Engineer: The target is the ascorbate-specific PTS system EIIA component from Oscillospiraceae: MLRDLIKQERCVFHEGFERWEDALAAGVEPLVRCGAVDQAYGDKIVEAVRAYGPYIVICPDVCLPHASAKELVHQTAVSLMICRKSVAFSGDPAERARLFFSVAAVDEDAHLENLQAIMALVEREEVIAALCQAKTPEDLCELTERFGI

The starting design is a 78-residue minibinder: DKEIARIAFLRSFKRALILRRRLLEKGIISKKQSYKLVYRAFDRIVERFPSLTAKIIDSDENRFVVEIEGRRFEFDLN

Predicted starting complex, target first:
Amino acid sequence: MLRDLIKQERCVFHEGFERWEDALAAGVEPLVRCGAVDQAYGDKIVEAVRAYGPYIVICPDVCLPHASAKELVHQTAVSLMICRKSVAFSGDPAERARLFFSVAAVDEDAHLENLQAIMALVEREEVIAALCQAKTPEDLCELTERFGI
Amino acid sequence: DKEIARIAFLRSFKRALILRRRLLEKGIISKKQSYKLVYRAFDRIVERFPSLTAKIIDSDENRFVVEIEGRRFEFDLN
């Protein structure tokens, strides 16, 4: 997965965000740029987090921005945003993220394939830590070699 | 050393099961998708540890039993 994201230019880097809404919009931007989703897809993700809480935070430092908005999704795609400073979704320290895996899928099988590929990365704490320290696409290339990802 | 590899295998698999449970609890996946992710995680981790003989002994929606180097390990999926 990571090698493909690098080749597709779907890895972006930010210092951080004071507002998680701005983080979600920035994280989705590579998917908007490539035509995988409409610009409103980020708004649907924000709406879902407001309605259900930050359910997208799946473990320390990692979130999976996505929404049930099939009409806004045109291609199955993933993008990765890495924030140098963690972004708070609430006052709960468990509801913060540095890695934003924005996900769009055209069907349920594609969604499952995306999730299993992301799980392959984030099930390894050493990979999460290394991703959080990456500052450039070249740093990510080195990680693909080091971890075979 | 197979003992070190088995410990690392189990650590990775347990973490995958924790992530899968979180996805299920948060409504990101269905129970059927959760069940598929457990199998895919096992197969993925087996590939990372080619020195280990590992296989699925039994499984259903509630439990997953694996054998690694002749030793059995059972995981509650609920």
């Amino acid at each position: 997965m990571l090698r493909d994201l690098i080749k597709q230019e779907r890895c972006v880097f930010h210092e951080g965000f004071e507002r998680w809404e701005d983080a979600l919009a920035a994280g989705v931007e590579p998917l908007v740029r490539c035509g995988a989703v409409d610009q409103a897809y980020g708004d649907k993700i924000v709406e879902a987090v407001r309605a259900y809480g930050p359910y997208i935070v799946i473990c320390p430092d990692v979130c999976l921005p996505h929404a049930s908005a099939k009409e806004l999704v045109h291609q199955t795609a993933v993008s990765l945003m890495i924030c140098r400073k963690s972004v708070a979704f609430s006052g709960d320290p468990a509801e913060r993220a540095r890695l934003f895996f924005s996900v769009a899928a055209v069907d349920e099988d594609a969604h499952l394939e995306n999730l299993q590929a992301i799980m392959a990365l984030v099930e390894r704490e050493e990979v999460i830590a290394a991703l959080c320290q990456a500052k450039t696409p070249e740093d990510l290339c080195e990680l693909t070699e080091r971890f075979g990802i | 050393d197979k003992e070190i590899a088995r410990i690392a295998f189990l650590r990775s698999f347990k973490r995958a099961l924790i992530l899968r449970r979180r996805l299920l609890e948060k409504g990101i996946i269905s129970k059927k998708q959760s069940y598929k992710l457990v199998y895919r995680a096992f197969d993925r981790i087996v590939e990372r540890f080619p020195s280990l003989t590992a296989k699925i002994i039994d499984s259903d929606e509630n439990r997953f039993v694996v054998e690694i180097e002749g030793r059995r390990f059972e995981f509650d999926l609920n």

How does it sit?

Analyst: Two binder helices and their connecting loop lie against the target's hydrophobic Ile58, Leu112, Leu115 and Met119, with binder arginines reaching the target's Glu113, Glu123 and Glu125. All structures and binding outcomes here come from computer prediction, not from experiment.

Engineer: The binder's Arg40 forms a salt bridge with the target's Glu113, and Arg48 with Glu123. Where does a variant with Arg40Asn and Arg48Tyr land relative to the start?

Analyst: On par in predicted binding, so the start stays. Both bridges go, but Tyr48 hydrogen-bonds to the target's Glu123 and Ala120 backbone, which may compensate.

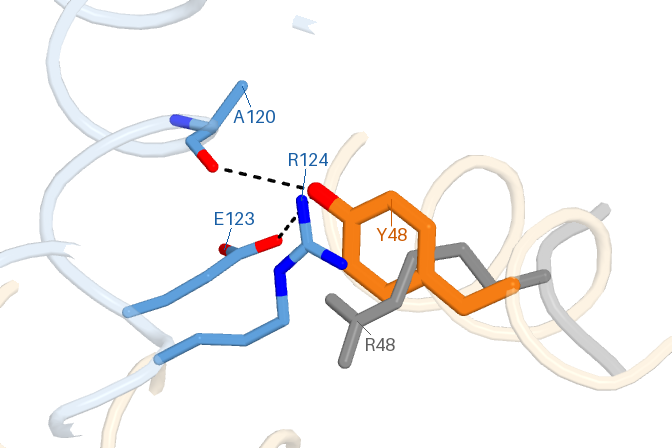
Arg48Tyr beside the target's Ala120, Glu123 and Arg124, with the old side chain gray, the new one orange and target residues blue. Here and below, any dashes link polar atoms that lie close in one sampled model; the text follows the consensus of the predictions, so the two can differ.

Engineer: Leu23, in the binder's first helix, packs against the target's Ile58 and Met119. Does Leu23Met cost any binding?

Analyst: No, predicted binding improves, making this the best design so far. Met23 meets the target's Leu115 and Met119; its flexible, unbranched chain probably fits this hydrophobic patch better.

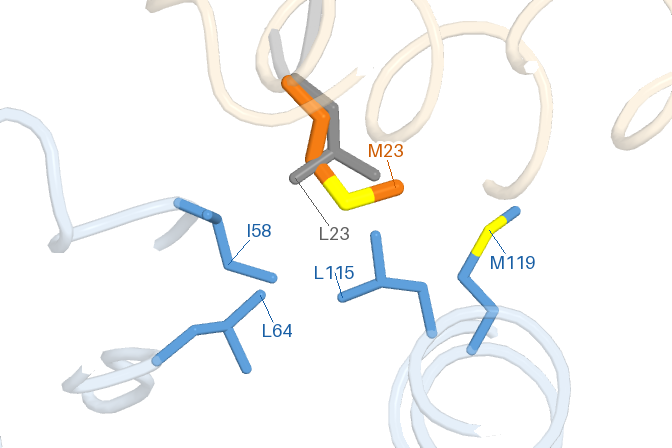
Leu23Met with the target's Ile58, Leu64, Leu115 and Met119.

Engineer: In the second helix, Leu37 rests on the target's Leu112, Gln116 and Met119, and Arg48 pairs with Glu123. Would Leu37Ile with Arg48Gln bind any differently from the best design so far?

Analyst: Yes, more weakly in the model, so both are dropped. Ile37 keeps the same partners, while Gln48 hardly reaches the target. Either the altered branching or the lost charge could be responsible.

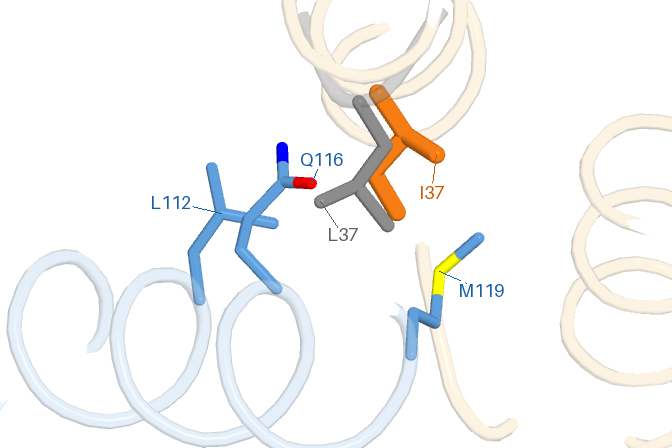
Leu37Ile with the target's Leu112, Gln116 and Met119.

Engineer: Met23 touches the target's Leu115 and Met119, while Arg44 touches Ala120 and pairs with Glu123. Are Met23Val and Arg44Phe worth it?

Analyst: Probably not; binding is predicted to fall. Val23 reaches only the target's Ile58, and Phe44 lies on Gln116 and Ala120 without a salt bridge. Either loss could matter.

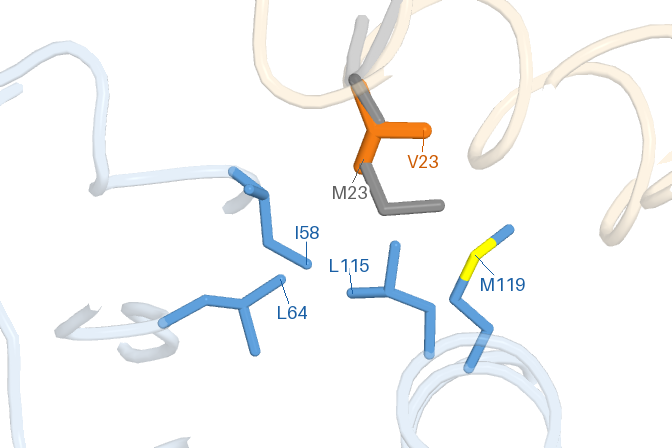
Met23Val with the target's Ile58, Leu64, Leu115 and Met119.

Engineer: The binder's Arg15 pairs with the target's Glu125 and hydrogen-bonds to the backbone of Val122 and Glu123. Does Arg15Leu improve recognition?

Analyst: No, predicted recognition worsens. Leu15 merely rests against the target's Glu123. This acidic edge probably needs arginine's charge and hydrogen-bond donors.

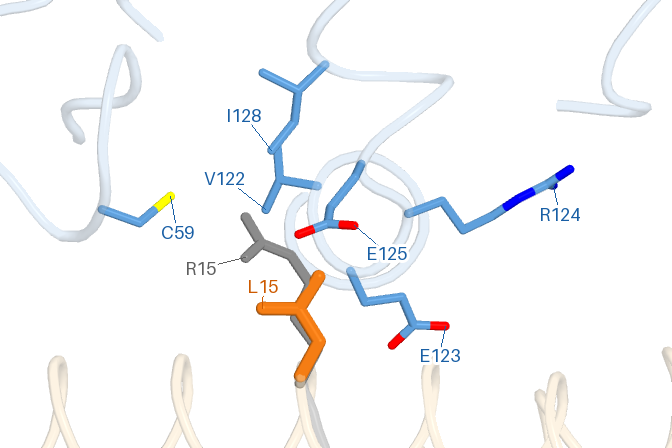
Arg15Leu with the target's Val122, Glu123 and Glu125.

Engineer: Ser12 only grazes the target's Glu123 and Arg124, and Lys36 leans on Leu112. Is Ser12Arg with Lys36Glu a gain-of-binding variant?

Analyst: Yes, it gains predicted binding, and both swaps carry forward. Arg12 forms a salt bridge with the target's Glu123, despite the like charge of Arg124 nearby, and Glu36 still touches Leu112. The bridge is a plausible cause, but the swaps aren't separated.

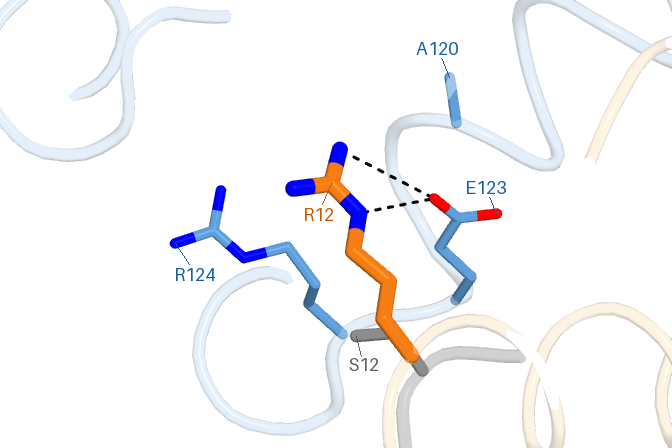
Ser12Arg with the target's Ala120, Glu123 and Arg124.

Engineer: The binder's Arg20 just brushes the target's Met119. Where does Arg20Gln land against the best design so far?

Analyst: Far below it in predicted binding. Gln20 brushes the same residue, and although the binder's contacts around the target's Glu123 shift, they don't explain so large a drop.

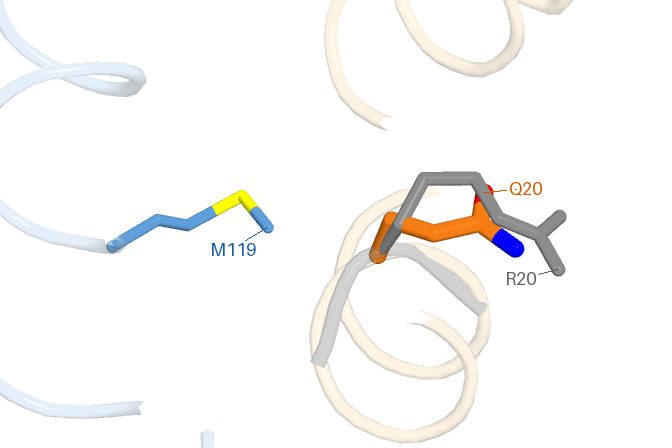
Arg20Gln beside the target's Met119.

Engineer: Met23 now rests on the target's Met119, and Ile28, in the binder's loop, on Tyr55 and His66. Do Met23Phe and Ile28Met cost us anything?

Analyst: Yes, the model has binding falling. Yet Phe23 adds the target's Ile58, Leu64 and Leu115, and Met28 reaches Ile56 and Ile58. The binder's Lys26 loses its hydrogen bond to the target's Val57 backbone, so the new side chains may disturb the fit.

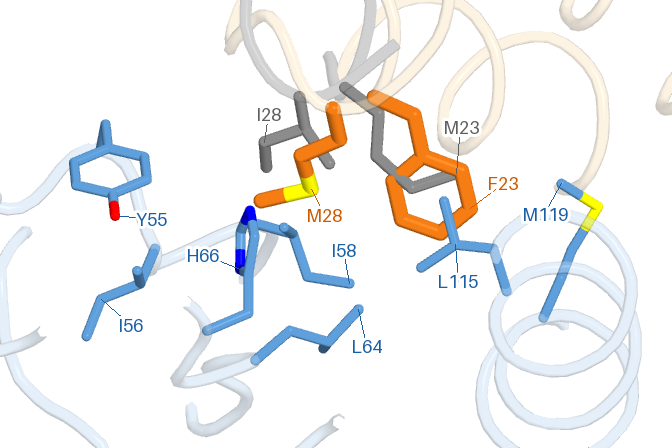
Ile28Met and Met23Phe with the target's Tyr55, Ile56, Ile58, Leu64, His66, Leu115 and Met119.

Engineer: Ile4 has no lasting target contact, while Lys26 touches the target's Tyr55 and bonds to the Val57 backbone. Would Ile4Glu with Lys26Asn bind any differently?

Analyst: Yes, more strongly by prediction, so this becomes the best design so far. Asn26 hydrogen-bonds to the target's backbone at both Tyr55 and Val57, suggesting that a short amide suits this loop. Glu4 makes no steady contact, though it could contribute indirectly.

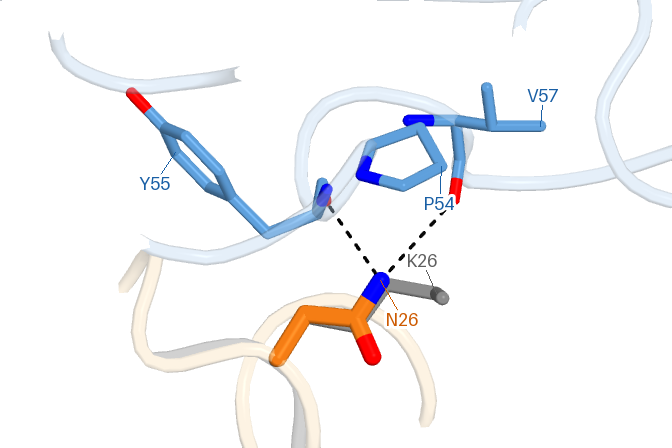
Lys26Asn with the target's Pro54, Tyr55 and Val57.

Engineer: The binder's Ile29 skims the target's Leu115, and Arg44 now bonds to Gln116 as well as Glu123. How about Ile29Leu with Arg44His?

Analyst: Probably not worth it; weaker binding is expected. Leu29 settles against the target's Leu115, but His44 keeps only Ala120. Shorter and mostly uncharged, histidine probably can't replace arginine's polar links.

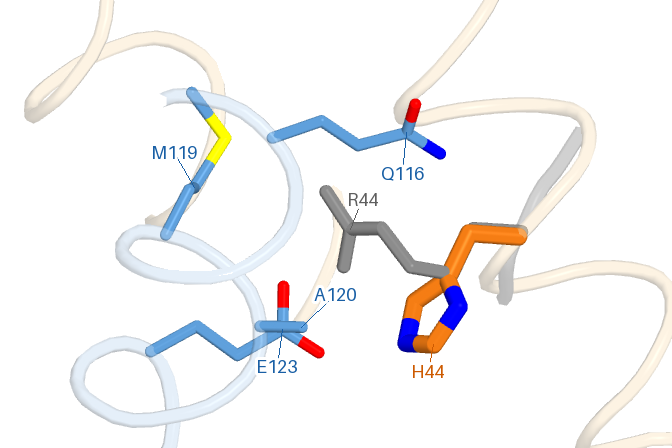
Arg44His with the target's Gln116, Met119, Ala120 and Glu123.

Engineer: The binder's Tyr35 has no steady contact, and Arg40 now lies on the target's Leu112 and Gln116. Do Tyr35Leu and Arg40Ser improve recognition?

Analyst: No, predicted recognition is about the same, and neither is kept. Leu35 also lacks a steady partner, and Ser40 still touches the target's Gln116, so apparently little of value changes.

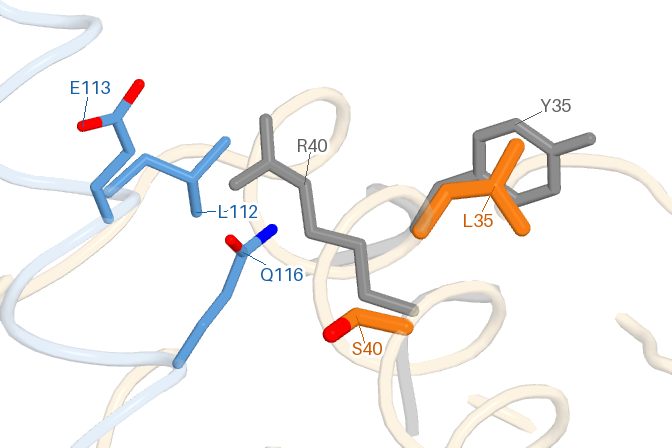
Arg40Ser and Tyr35Leu, shown with the target's Leu112, Glu113 and Gln116.

Engineer: Arg15 pairs with the target's Glu125, and Gln33 hydrogen-bonds to Glu108. Should Arg15Tyr with Gln33Asn count as a gain?

Analyst: No, it loses a great deal of predicted binding. Tyr15 touches only the target's Glu123, and Asn33 bonds to Glu108 through its backbone. The missing salt bridge echoes Arg15Leu, though Asn33 may share the blame.

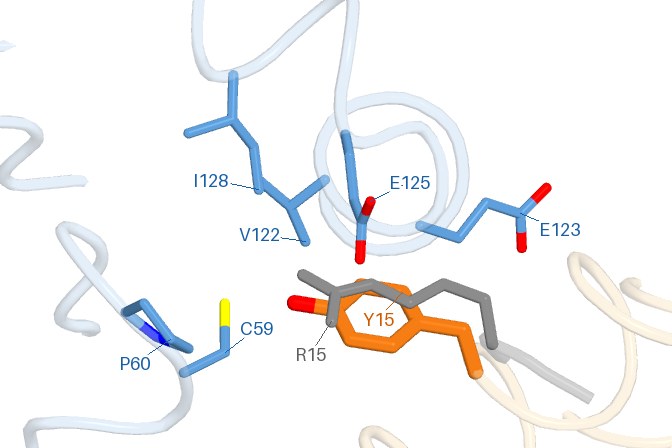
Arg15Tyr with the target's Val122, Glu123 and Glu125.

Engineer: Arg40 lies on the target's Leu112 and Gln116, while Arg48 now sits near Arg124 and bonds to the Gly148 backbone. Where does Arg40Ser with Arg48Gln land?

Analyst: Level with the best design so far in predicted binding, so it isn't adopted. Ser40 touches the target's Gln116, and Gln48 has no steady partner. Arg48 looks dispensable here, which casts some suspicion on Leu37Ile in the earlier pairing.

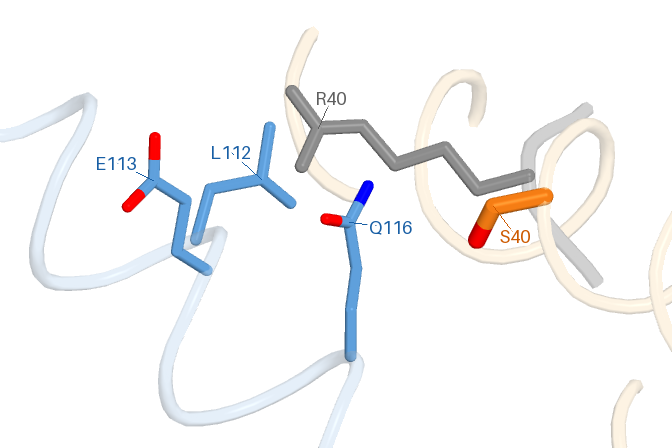
Arg40Ser with the target's Leu112, Glu113 and Gln116.

Engineer: Does Arg40Ser alone, replacing that side chain on the target's Leu112 and Gln116, cost anything?

Analyst: No, predicted binding holds, and Arg40 stays. Ser40 gains a hydrogen bond to the target's Gln116 as the binder's Arg44 loses its own, perhaps an even trade.

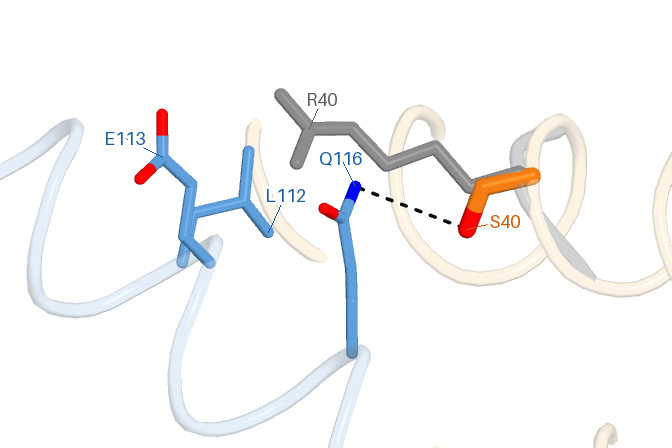
Arg40Ser alone, with the target's Leu112, Glu113 and Gln116.

Engineer: Met23 touches the target's Ile58 and Met119, and Asn26 bonds to the Tyr55 and Val57 backbone. Would Met23Ile with Asn26Val bind differently?

Analyst: Essentially no differently in the model, so neither is kept. Ile23 only skims the hydrophobic patch, and Val26 trades the hydrogen bonds for contact with the target's Tyr55 and His66. New polar links from the binder's Arg12 and Arg15 may compensate.

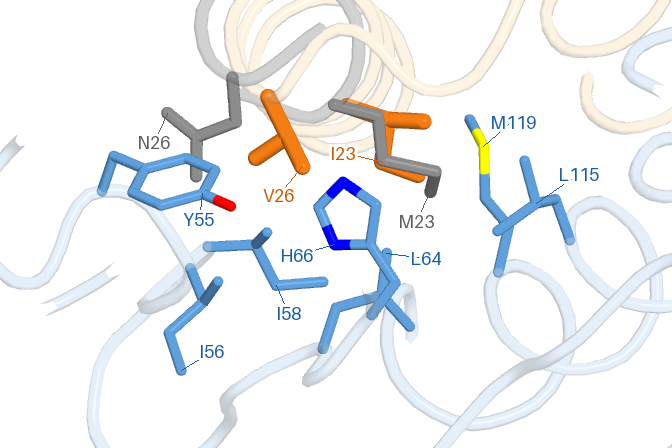
Asn26Val and Met23Ile with the target's Tyr55, Ile58, His66 and Met119, the old binder laid onto the new pose.

Engineer: The binder's Arg12 and Arg44 both form salt bridges with the target's Glu123. Are Arg12Tyr and Arg44Phe worth it?

Analyst: Probably not; binding is predicted to fall sharply. The model can't place this variant reliably, so its contacts are unknown. Removing both positive charges from the target's Glu123 is a plausible cause.

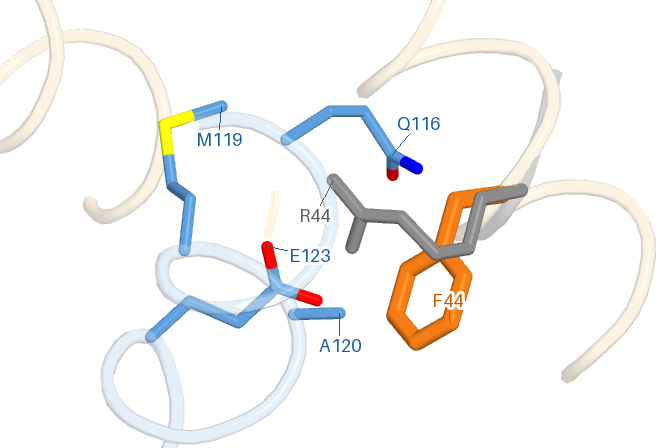
Arg44Phe with the target's Gln116, Met119, Ala120 and Glu123, the variant laid onto the earlier design's pose.

Engineer: Which design is best overall?

Analyst: The one carrying Ile4Glu, Ser12Arg, Leu23Met, Lys26Asn and Lys36Glu. Its predicted binding is far better than the start's, with a confidently modelled interface.

Its sequence is: DKEEARIAFLRRFKRALILRRRMLENGIISKKQSYELVYRAFDRIVERFPSLTAKIIDSDENRFVVEIEGRRFEFDLN

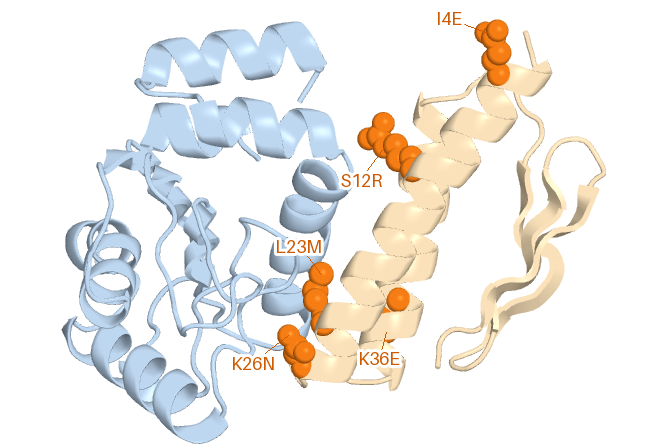
The final complex, with the target pale blue, the binder pale orange and side chains that differ from the start as orange spheres.

Engineer: What does this target want from a binder?

Analyst: The predictions favor positive charge facing the target's Glu123 and Glu125, supplied by binder arginines at 12, 15 and 44. Only Arg15 is tested alone, but every variant replacing one of them with an aromatic or hydrophobic residue fares worse. They also favor keeping Arg20, for unclear reasons.

Over the target's hydrophobic patch around Ile58, Leu115 and Met119, the favored binder has Leu19, Leu37 and a flexible Met23; variants with valine or phenylalanine at 23 do worse, though alongside other swaps. The binder's Asn26 and Ile28 meet the target's Tyr55 loop, although Val26 with Ile23 does about as well. Binder positions 35, 40 and 48 look tolerant. Avoid stripping charge from the arginines at the acidic edge, or assuming that more contact means better predicted binding.